A nanobody against a DNA packaging protein from Eubacteriales

The starting design is a nanobody that rests all three CDR loops on a largely helical surface of its target, a DNA packaging protein from Eubacteriales.

Target sequence: MIITLEEAKNLLRVDFEEDNGLIQTLINTIPQYLENKTGRPWDTDVINPLVKTLAGFLLKSWYDGSTPQLEKTIENIIATLTPMAR

Starting design: DVQLVESGGGLVQPGGSLRLSCAASGRTFSPVVMGWFRQAPGKAREFVVAILGRDGKYDAVSLEGRFTISRDNAKNTVYLQINSLRPEDTAVYYCASTNTPIEAPEGFEDAADYWGQGTLVTVSS

This is the structural model for those sequences.
């Protein structure tokens, strides 16, 4: 698992339970989103630390709303994870 | 599968207010995007309001802020508050949702996985 509900709530600074379902739905989309963007799975036995960092940025973007800086950071990390063959 | 059920439609007077509800059922997780579209007789379906993530609220500019969306994530329910009702607001109002994250409402209609059957709002002239 790339990120847990507890880790996500701490990162998003959410200390109430009403949004647990919403946050969990966002968490559940991350593995397929990353596989679609990069061409390989990342939800493996050992989680790449950069992938966990990216998951946190995706959650902030989707839950709190994005900024141009956050979008750029997400794009750059995805490009780093994606195979270089073109 | 998720099912969306709208309620709260009916006949109202001009200048009145109405609150529509849309409940999502069938799964334990809350939809990521929920919102409302409407279709007046003889017109194309048009975007009304959406809520993205926690509280990213968006409305069609042409509606002049008369339409307000809110959600109750514990109940997987979204509400549409319609104020200062006008005869041109007469339409079938559709709830829509998706579990696919989007950053802005422009892609919502194409990304929507689930649509309700609609609830009719009639504003008398």
């Amino acid at each position: 698992m790339i990120i847990t509900l507890e880790e996500a709530k701490n990162l998003l600074r959410v200390d109430f339970e009403e949004d647990n379902g919403l946050i969990q739905t966002l968490i559940n989309t991350i593995p397929q989103y990353l596989e679609n963007k990069t061409g390989r799975p990342w939800d493996t036995d050992v989680i790449n630390p950069l992938v966990k960092t990216l998951a946190g940025f995706l959650l902030k973007s989707w839950y709190d709303g994005s900024t141009p800086q956050l979008e750029k950071t997400i794009e750059n990390i995805i490009a780093t994870l994606t195979p270089m063959a073109r | 599968d998720v099912q969306l059920v709208e309620s709260g439609g009916g006949l109202v007077q001009p200048g009145g207010s109405l609150r529509l509800s849309c409940a999502a059922s069938g799964r334990t997780f809350s939809p990521v995007v929920m919102g409302w579209f409407r279709q007046a007789p003889g017109k194309a379906r048009e975007f009304v309001v959406a809520i993205l993530g926690r509280d990213g609220k968006y409305d069609a500019v042409s509606l002049e802020g008369r339409f307000t969306i809110s959600r109750d994530n514990a109940k997987n329910t979204v509400y549409l508050q319609i104020n200062s009702l006008r005869p041109e607001d007469t339409a079938v109002y559709y709830c829509a949702s998706t579990n696919t994250p989007i950053e802005a409402p422009e892609g919502f209609e194409d990304a929507a996985d689930y649509w309700g059957q609609g609830t009719l709002v009639t504003v008398s002239s």

Numbering is sequential along each chain, with no antibody scheme. In CDR1, Ser30 and Val32 lie against the target helix bearing Leu22, Thr25 and Leu26. In CDR2, Arg54 meets target Tyr63 and forms a salt bridge with target Asp64. In CDR3, Asn99 touches target Thr25, Pro101 reaches target Trp62, and Glu103 sits near the like-charged target Glu71. Framework Asn73 hydrogen-bonds to target Asp19. All structures and binding effects here are computed, and none has been checked by experiment.

1. What happens with valine in place of Pro101, which touches target Leu26, Thr29 and Trp62? The mutation is predicted to be harmless but no gain, so the starting design remains the working design. Valine keeps only Trp62, suggesting that the other contacts contribute little here.

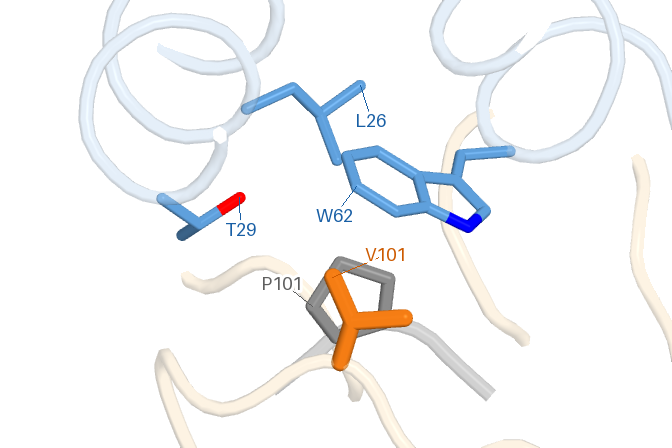
Valine in place of Pro101 near target Leu26, Thr29 and Trp62, with the old side chain gray, the new one orange and target residues blue. Dashes in these pictures mark polar contacts in a single prediction; the text counts only contacts that most of the models share.

2. How about threonine in place of Ser30, glycine in place of Pro31 and alanine in place of Gly53? Ser30 touches target Leu22 and has a backbone hydrogen bond to Thr25; the other two graze Leu22, and Gly53 also brushes target Trp62 and Tyr63. The calculation strongly disfavors this candidate. It finds no reliable placement, perhaps because CDR1 loosens or position 53 becomes crowded.

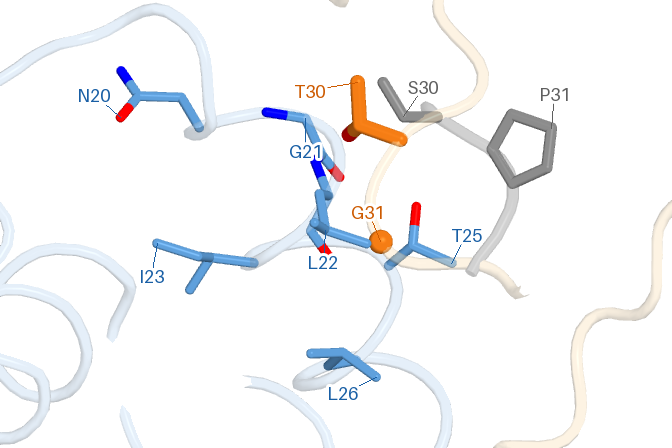
Binder Thr30 and Gly31, overlaid on the earlier pose, near target Leu22, Thr25 and Leu26.

3. What of histidine in place of Ser30, arginine in place of Gly56 and aspartate in place of Glu103? The serine leans on target Leu22, the glycine has no steady partner, and the glutamate neighbors target Glu71. The set is predicted to be helpful and enters the working design. His30 touches target Gly21 and retains the Thr25 bond. Arg56 hydrogen-bonds to target Ser61, lies against Gly65 and forms a salt bridge with Glu71. Asp103 hydrogen-bonds to target Tyr33 and pairs with Lys37. Better charge matching probably contributes, though no single mutation can be credited.

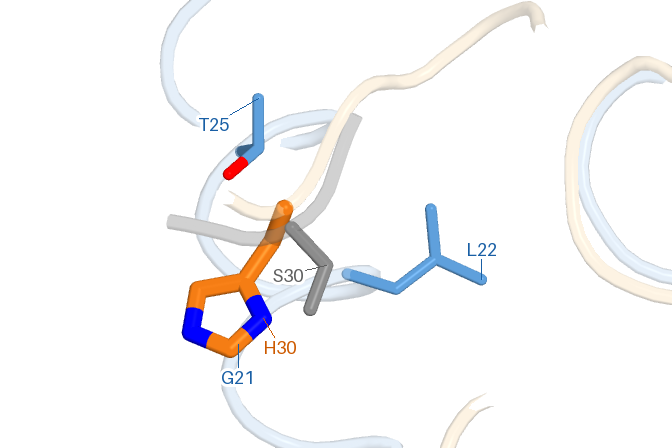
Histidine in place of Ser30 beside target Gly21, Leu22 and Thr25.

4. What follows from serine in place of Arg56, glutamate in place of Asp103 and threonine in place of Ala111? The first two old residues pair with target Glu71 and Lys37, while Ala111 has no lasting contact. This is predicted to be very harmful. No dependable complex emerges, plausibly because both salt bridges are disturbed.

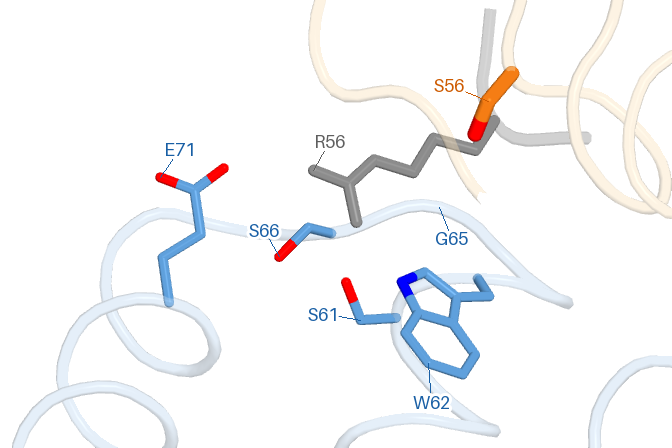
Serine in place of Arg56 near target Ser61, Gly65 and Glu71.

5. And if serine in place of Arg56 and glutamate in place of Asp103, at those same salt bridges, accompany serine in place of His30, the neighbor of target Gly21? The calculation heavily disfavors the combination and cannot place it with confidence. It differs from the start only at position 56, so serine itself may suit that spot poorly.

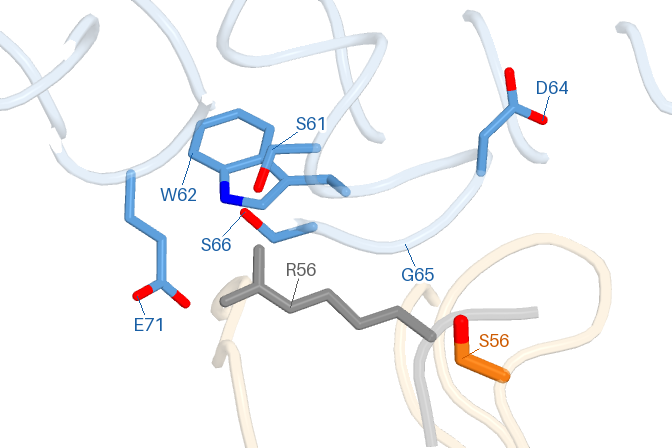
Serine in place of Arg56 amid target Ser61, Asp64, Gly65 and Glu71.

6. What should we expect from proline in place of Val32, threonine in place of Leu52 and serine in place of Asp55? Val32 touches target Thr25 and Leu26, Leu52 meets target Trp62, and Asp55 bonds backbone to backbone with target Tyr63. The predicted harm is large. The pose becomes uncertain; a smaller, more polar residue against the tryptophan is one possible cause.

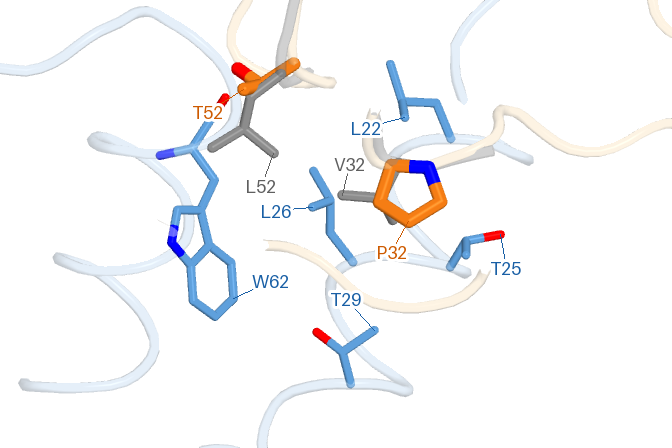
Binder Pro32 and Thr52, overlaid on the earlier pose, near target Thr25, Leu26 and Trp62.

7. How does a candidate fare with serine in place of His30, alanine in place of Val33 and serine in place of Arg56? The histidine touches target Gly21, the valine has no steady partner, and the arginine engages target Ser61 and Glu71. It is strongly disfavored by the calculation. Like the other candidates with Ser56, it lacks a convincing pose, which casts suspicion on that shared mutation without isolating it.

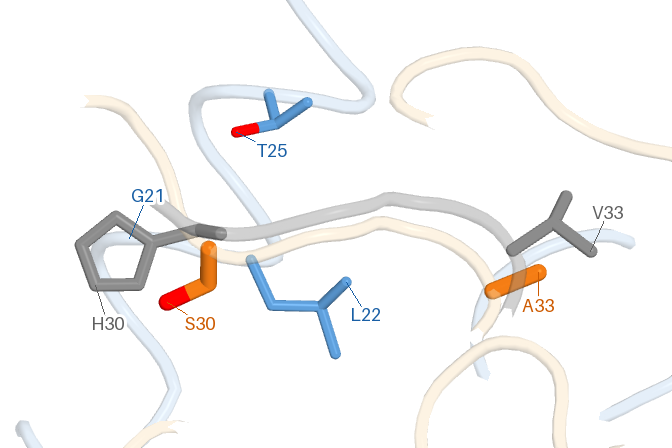
Binder Ser30 and Ala33 with target Gly21, Leu22 and Thr25.

8. What does arginine do in place of Asp55, whose contact is a backbone hydrogen bond with target Tyr63? The calculation favors it, and it joins the working design. Arg55 keeps that bond, lies against target Asp64 and forms a salt bridge with it. Trading a negative charge for a positive one beside an acidic residue likely explains the gain.

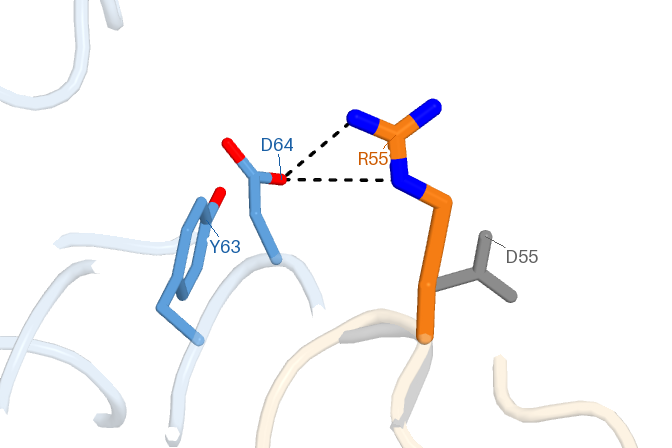
Arginine in place of Asp55 beside target Tyr63 and Asp64.

9. What about alanine in place of His30, phenylalanine in place of Pro101 and lysine in place of Asp103? On the target, the histidine meets Gly21, the proline Thr29 and Trp62, and the aspartate Tyr33 and Lys37. Together they are predicted to be very harmful. No trustworthy arrangement results; lysine may repel target Lys37, and phenylalanine may be too bulky.

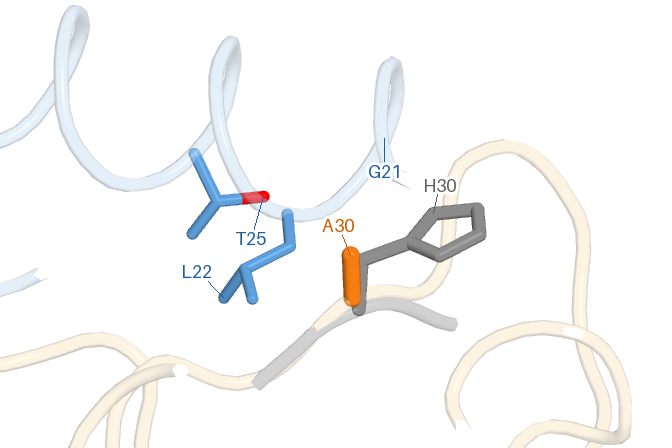
Alanine in place of His30 near target Gly21, Leu22 and Thr25.

10. How does valine in place of Pro101 behave in the present working design, where proline touches target Thr29 and Trp62? The calculation is indifferent, and proline stays. Valine preserves both contacts, so either small nonpolar residue seems adequate.

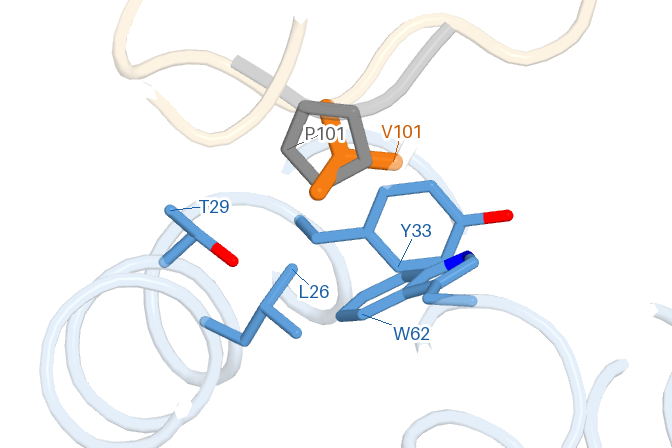
Valine in place of Pro101 among target Leu26, Thr29, Tyr33 and Trp62.

11. What if valine in place of Pro101 comes with proline in place of Val32 and glycine in place of Pro105? Pro101 meets target Thr29 and Trp62, Val32 meets target Thr25 and Leu26, and Pro105 has no steady contact. This trio is predicted to be helpful and is carried forward. Val101 now touches target Tyr33 and Trp62, Pro32 keeps only Thr25, and Gly105 remains unengaged, while Arg56 loses its bond to the backbone of target Ser61. These contacts do not readily explain the gain; loop shape may matter.

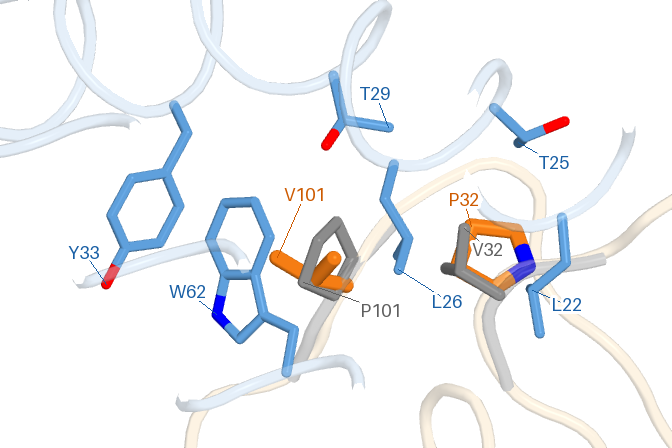
Binder Val101 and Pro32 with target Thr25, Tyr33 and Trp62.

12. What comes of lysine in place of Arg56, which engages target Ser61, Gly65 and Glu71? The swap is predicted to be harmful. Lysine keeps those partners, but binder Arg55 loses its salt bridge to target Asp64. Arginine's broader charged group may help position the loop.

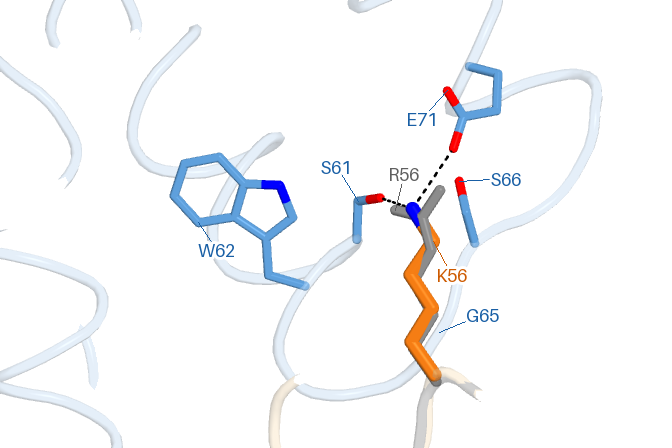
Lysine in place of Arg56 near target Ser61, Gly65 and Glu71.

13. Where do valine in place of Leu52, aspartate in place of Asn99 and serine in place of Thr100 lead? The leucine rests on target Trp62, and the others skim target Thr29. The calculation disfavors this by a wide margin. The contacts are essentially unchanged and leave the loss unexplained.

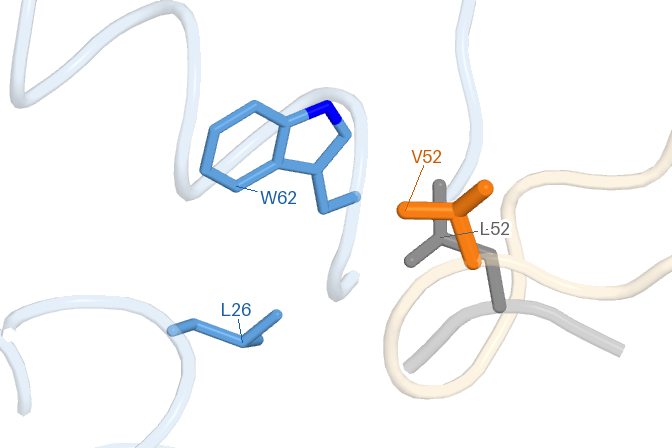
Valine in place of Leu52 beside target Leu26 and Trp62.

14. What is the effect of isoleucine in place of both Pro32 and Leu52, with alanine in place of Asp103? Their target partners are, respectively, Thr25, Trp62, and Tyr33 with Lys37. The candidate is predicted to be very harmful to binding. Ile32 adds target Leu26 and Thr29 and Ile52 keeps Trp62, but Ala103 holds nothing and Val101 leaves target Tyr33. The extra packing apparently cannot replace the aspartate's polar bonds, though branching at 52 may also cost something.

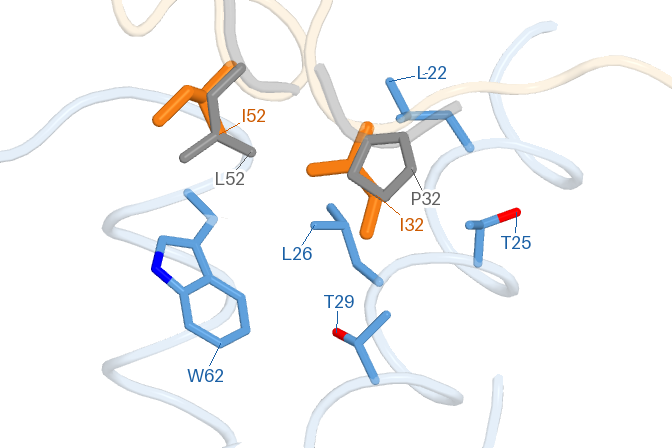
Binder Ile32 and Ile52 near target Thr25, Leu26, Thr29 and Trp62.

15. How about leucine in place of Asn99, which only brushes target Thr29? This mutation is disfavored by the calculation. Leucine finds no steady partner, and binder Val101 trades target Tyr33 for Thr29, suggesting an unhelpful shift of CDR3.

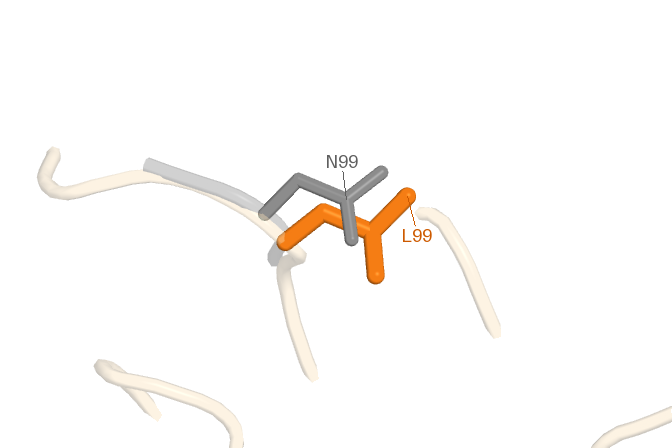
Leucine in place of Asn99, with no target residue near enough to draw.

16. What happens with glutamine in place of Leu52, against target Trp62? This single mutation is predicted to be severely harmful. The nanobody no longer has a well-defined placement, probably because a polar amide is a poor substitute for leucine against an aromatic ring.

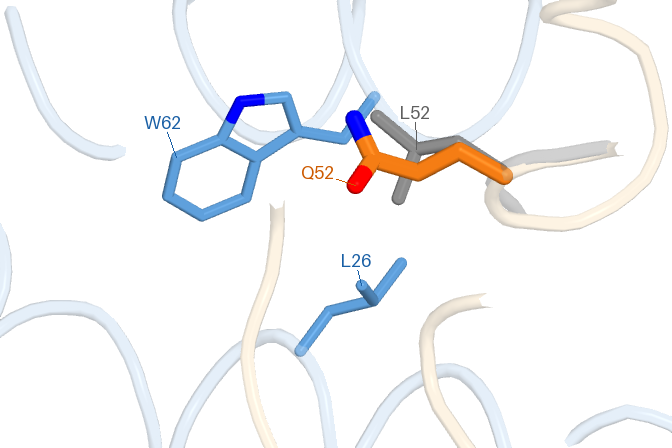
Glutamine in place of Leu52, overlaid on the earlier pose, near target Leu26 and Trp62.

17. What of arginine in place of His30, glutamine in place of Arg56 and methionine in place of Val101? On the target, the histidine meets Gly21 and Thr25, the arginine Ser61, Gly65 and Glu71, and the valine Tyr33 and Trp62. The calculation strongly disfavors them. Arg30 shifts to target Leu22, Met101 keeps both aromatic partners, and Gln56 retains target Ser61 but loses Glu71. Binder Leu52 leaves target Trp62, and Arg54 and Arg55 lose their backbone bonds to target Tyr63, although Arg54 gains bonds to Trp62 and Asp64. Removing the charge at 56 may let CDR2 slip.

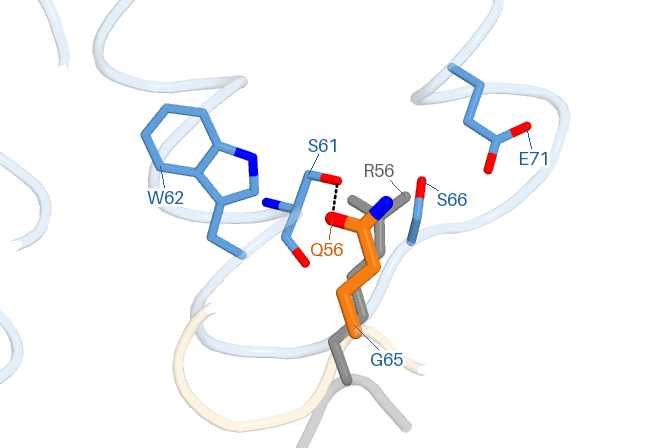
Glutamine in place of Arg56 near target Ser61, Trp62 and Glu71.

18. What results from tyrosine in place of both Gly53 and Val101, with glutamine in place of Arg54? The glycine grazes target Leu22, Leu26, Trp62 and Tyr63, the valine touches target Tyr33 and Trp62, and the arginine holds Tyr63. The set is predicted to be very harmful. No credible pose is found, possibly because the large rings lack room.

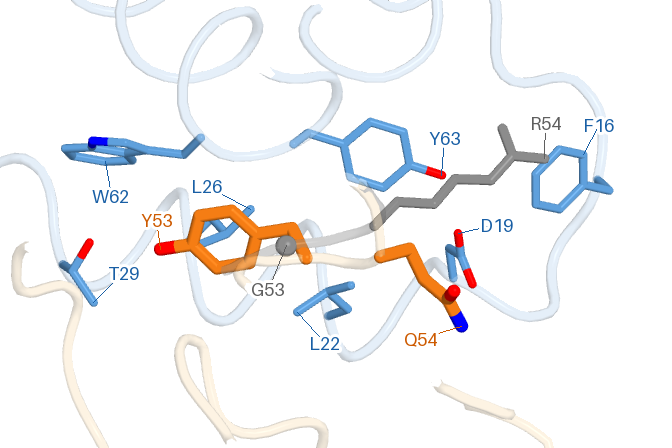
Binder Gln54 and Tyr53, overlaid on the earlier pose, near target Leu22, Leu26, Trp62 and Tyr63.

The best design overall is candidate 11, which the calculation favors greatly over the start and places with confidence. It carries His30, Pro32, Arg55, Arg56, Val101, Asp103 and Gly105.

Final design: DVQLVESGGGLVQPGGSLRLSCAASGRTFHPPVMGWFRQAPGKAREFVVAILGRRRKYDAVSLEGRFTISRDNAKNTVYLQINSLRPEDTAVYYCASTNTVIDAGEGFEDAADYWGQGTLVTVSS

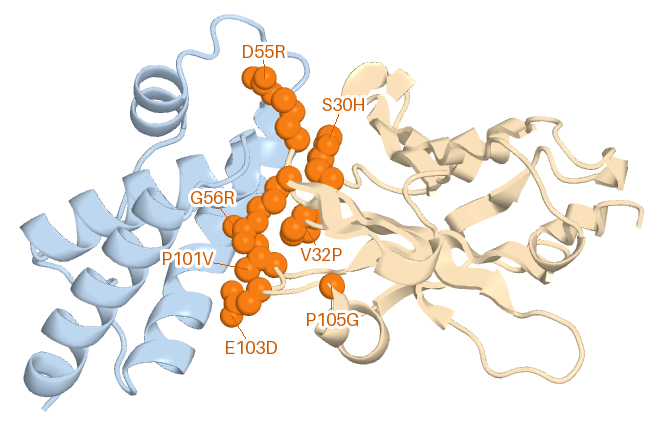
The final complex, with the target pale blue, the binder pale orange and side chains that differ from the start as orange spheres.

What, then, does this target want? The predictions favor matched charges around a nonpolar center. Binder arginines at 55 and 56 face target Asp64 and Glu71, and aspartate at 103 faces target Tyr33 and Lys37. Target Trp62 is covered by leucine at 52 and a compact nonpolar residue at 101. Backbone bonds from binder 54 and 55 to target Tyr63 support the interface, as do His30 and Pro32 at target Thr25 and Asn73 at target Asp19.

The predictions argue against glutamine at 52, leucine at 99 and even lysine at 56. Less certainly, since these mutations come only in groups, they also discourage neutral replacements for Arg56, giving up Asp103, enlarging Gly53 and putting an aromatic ring at 101.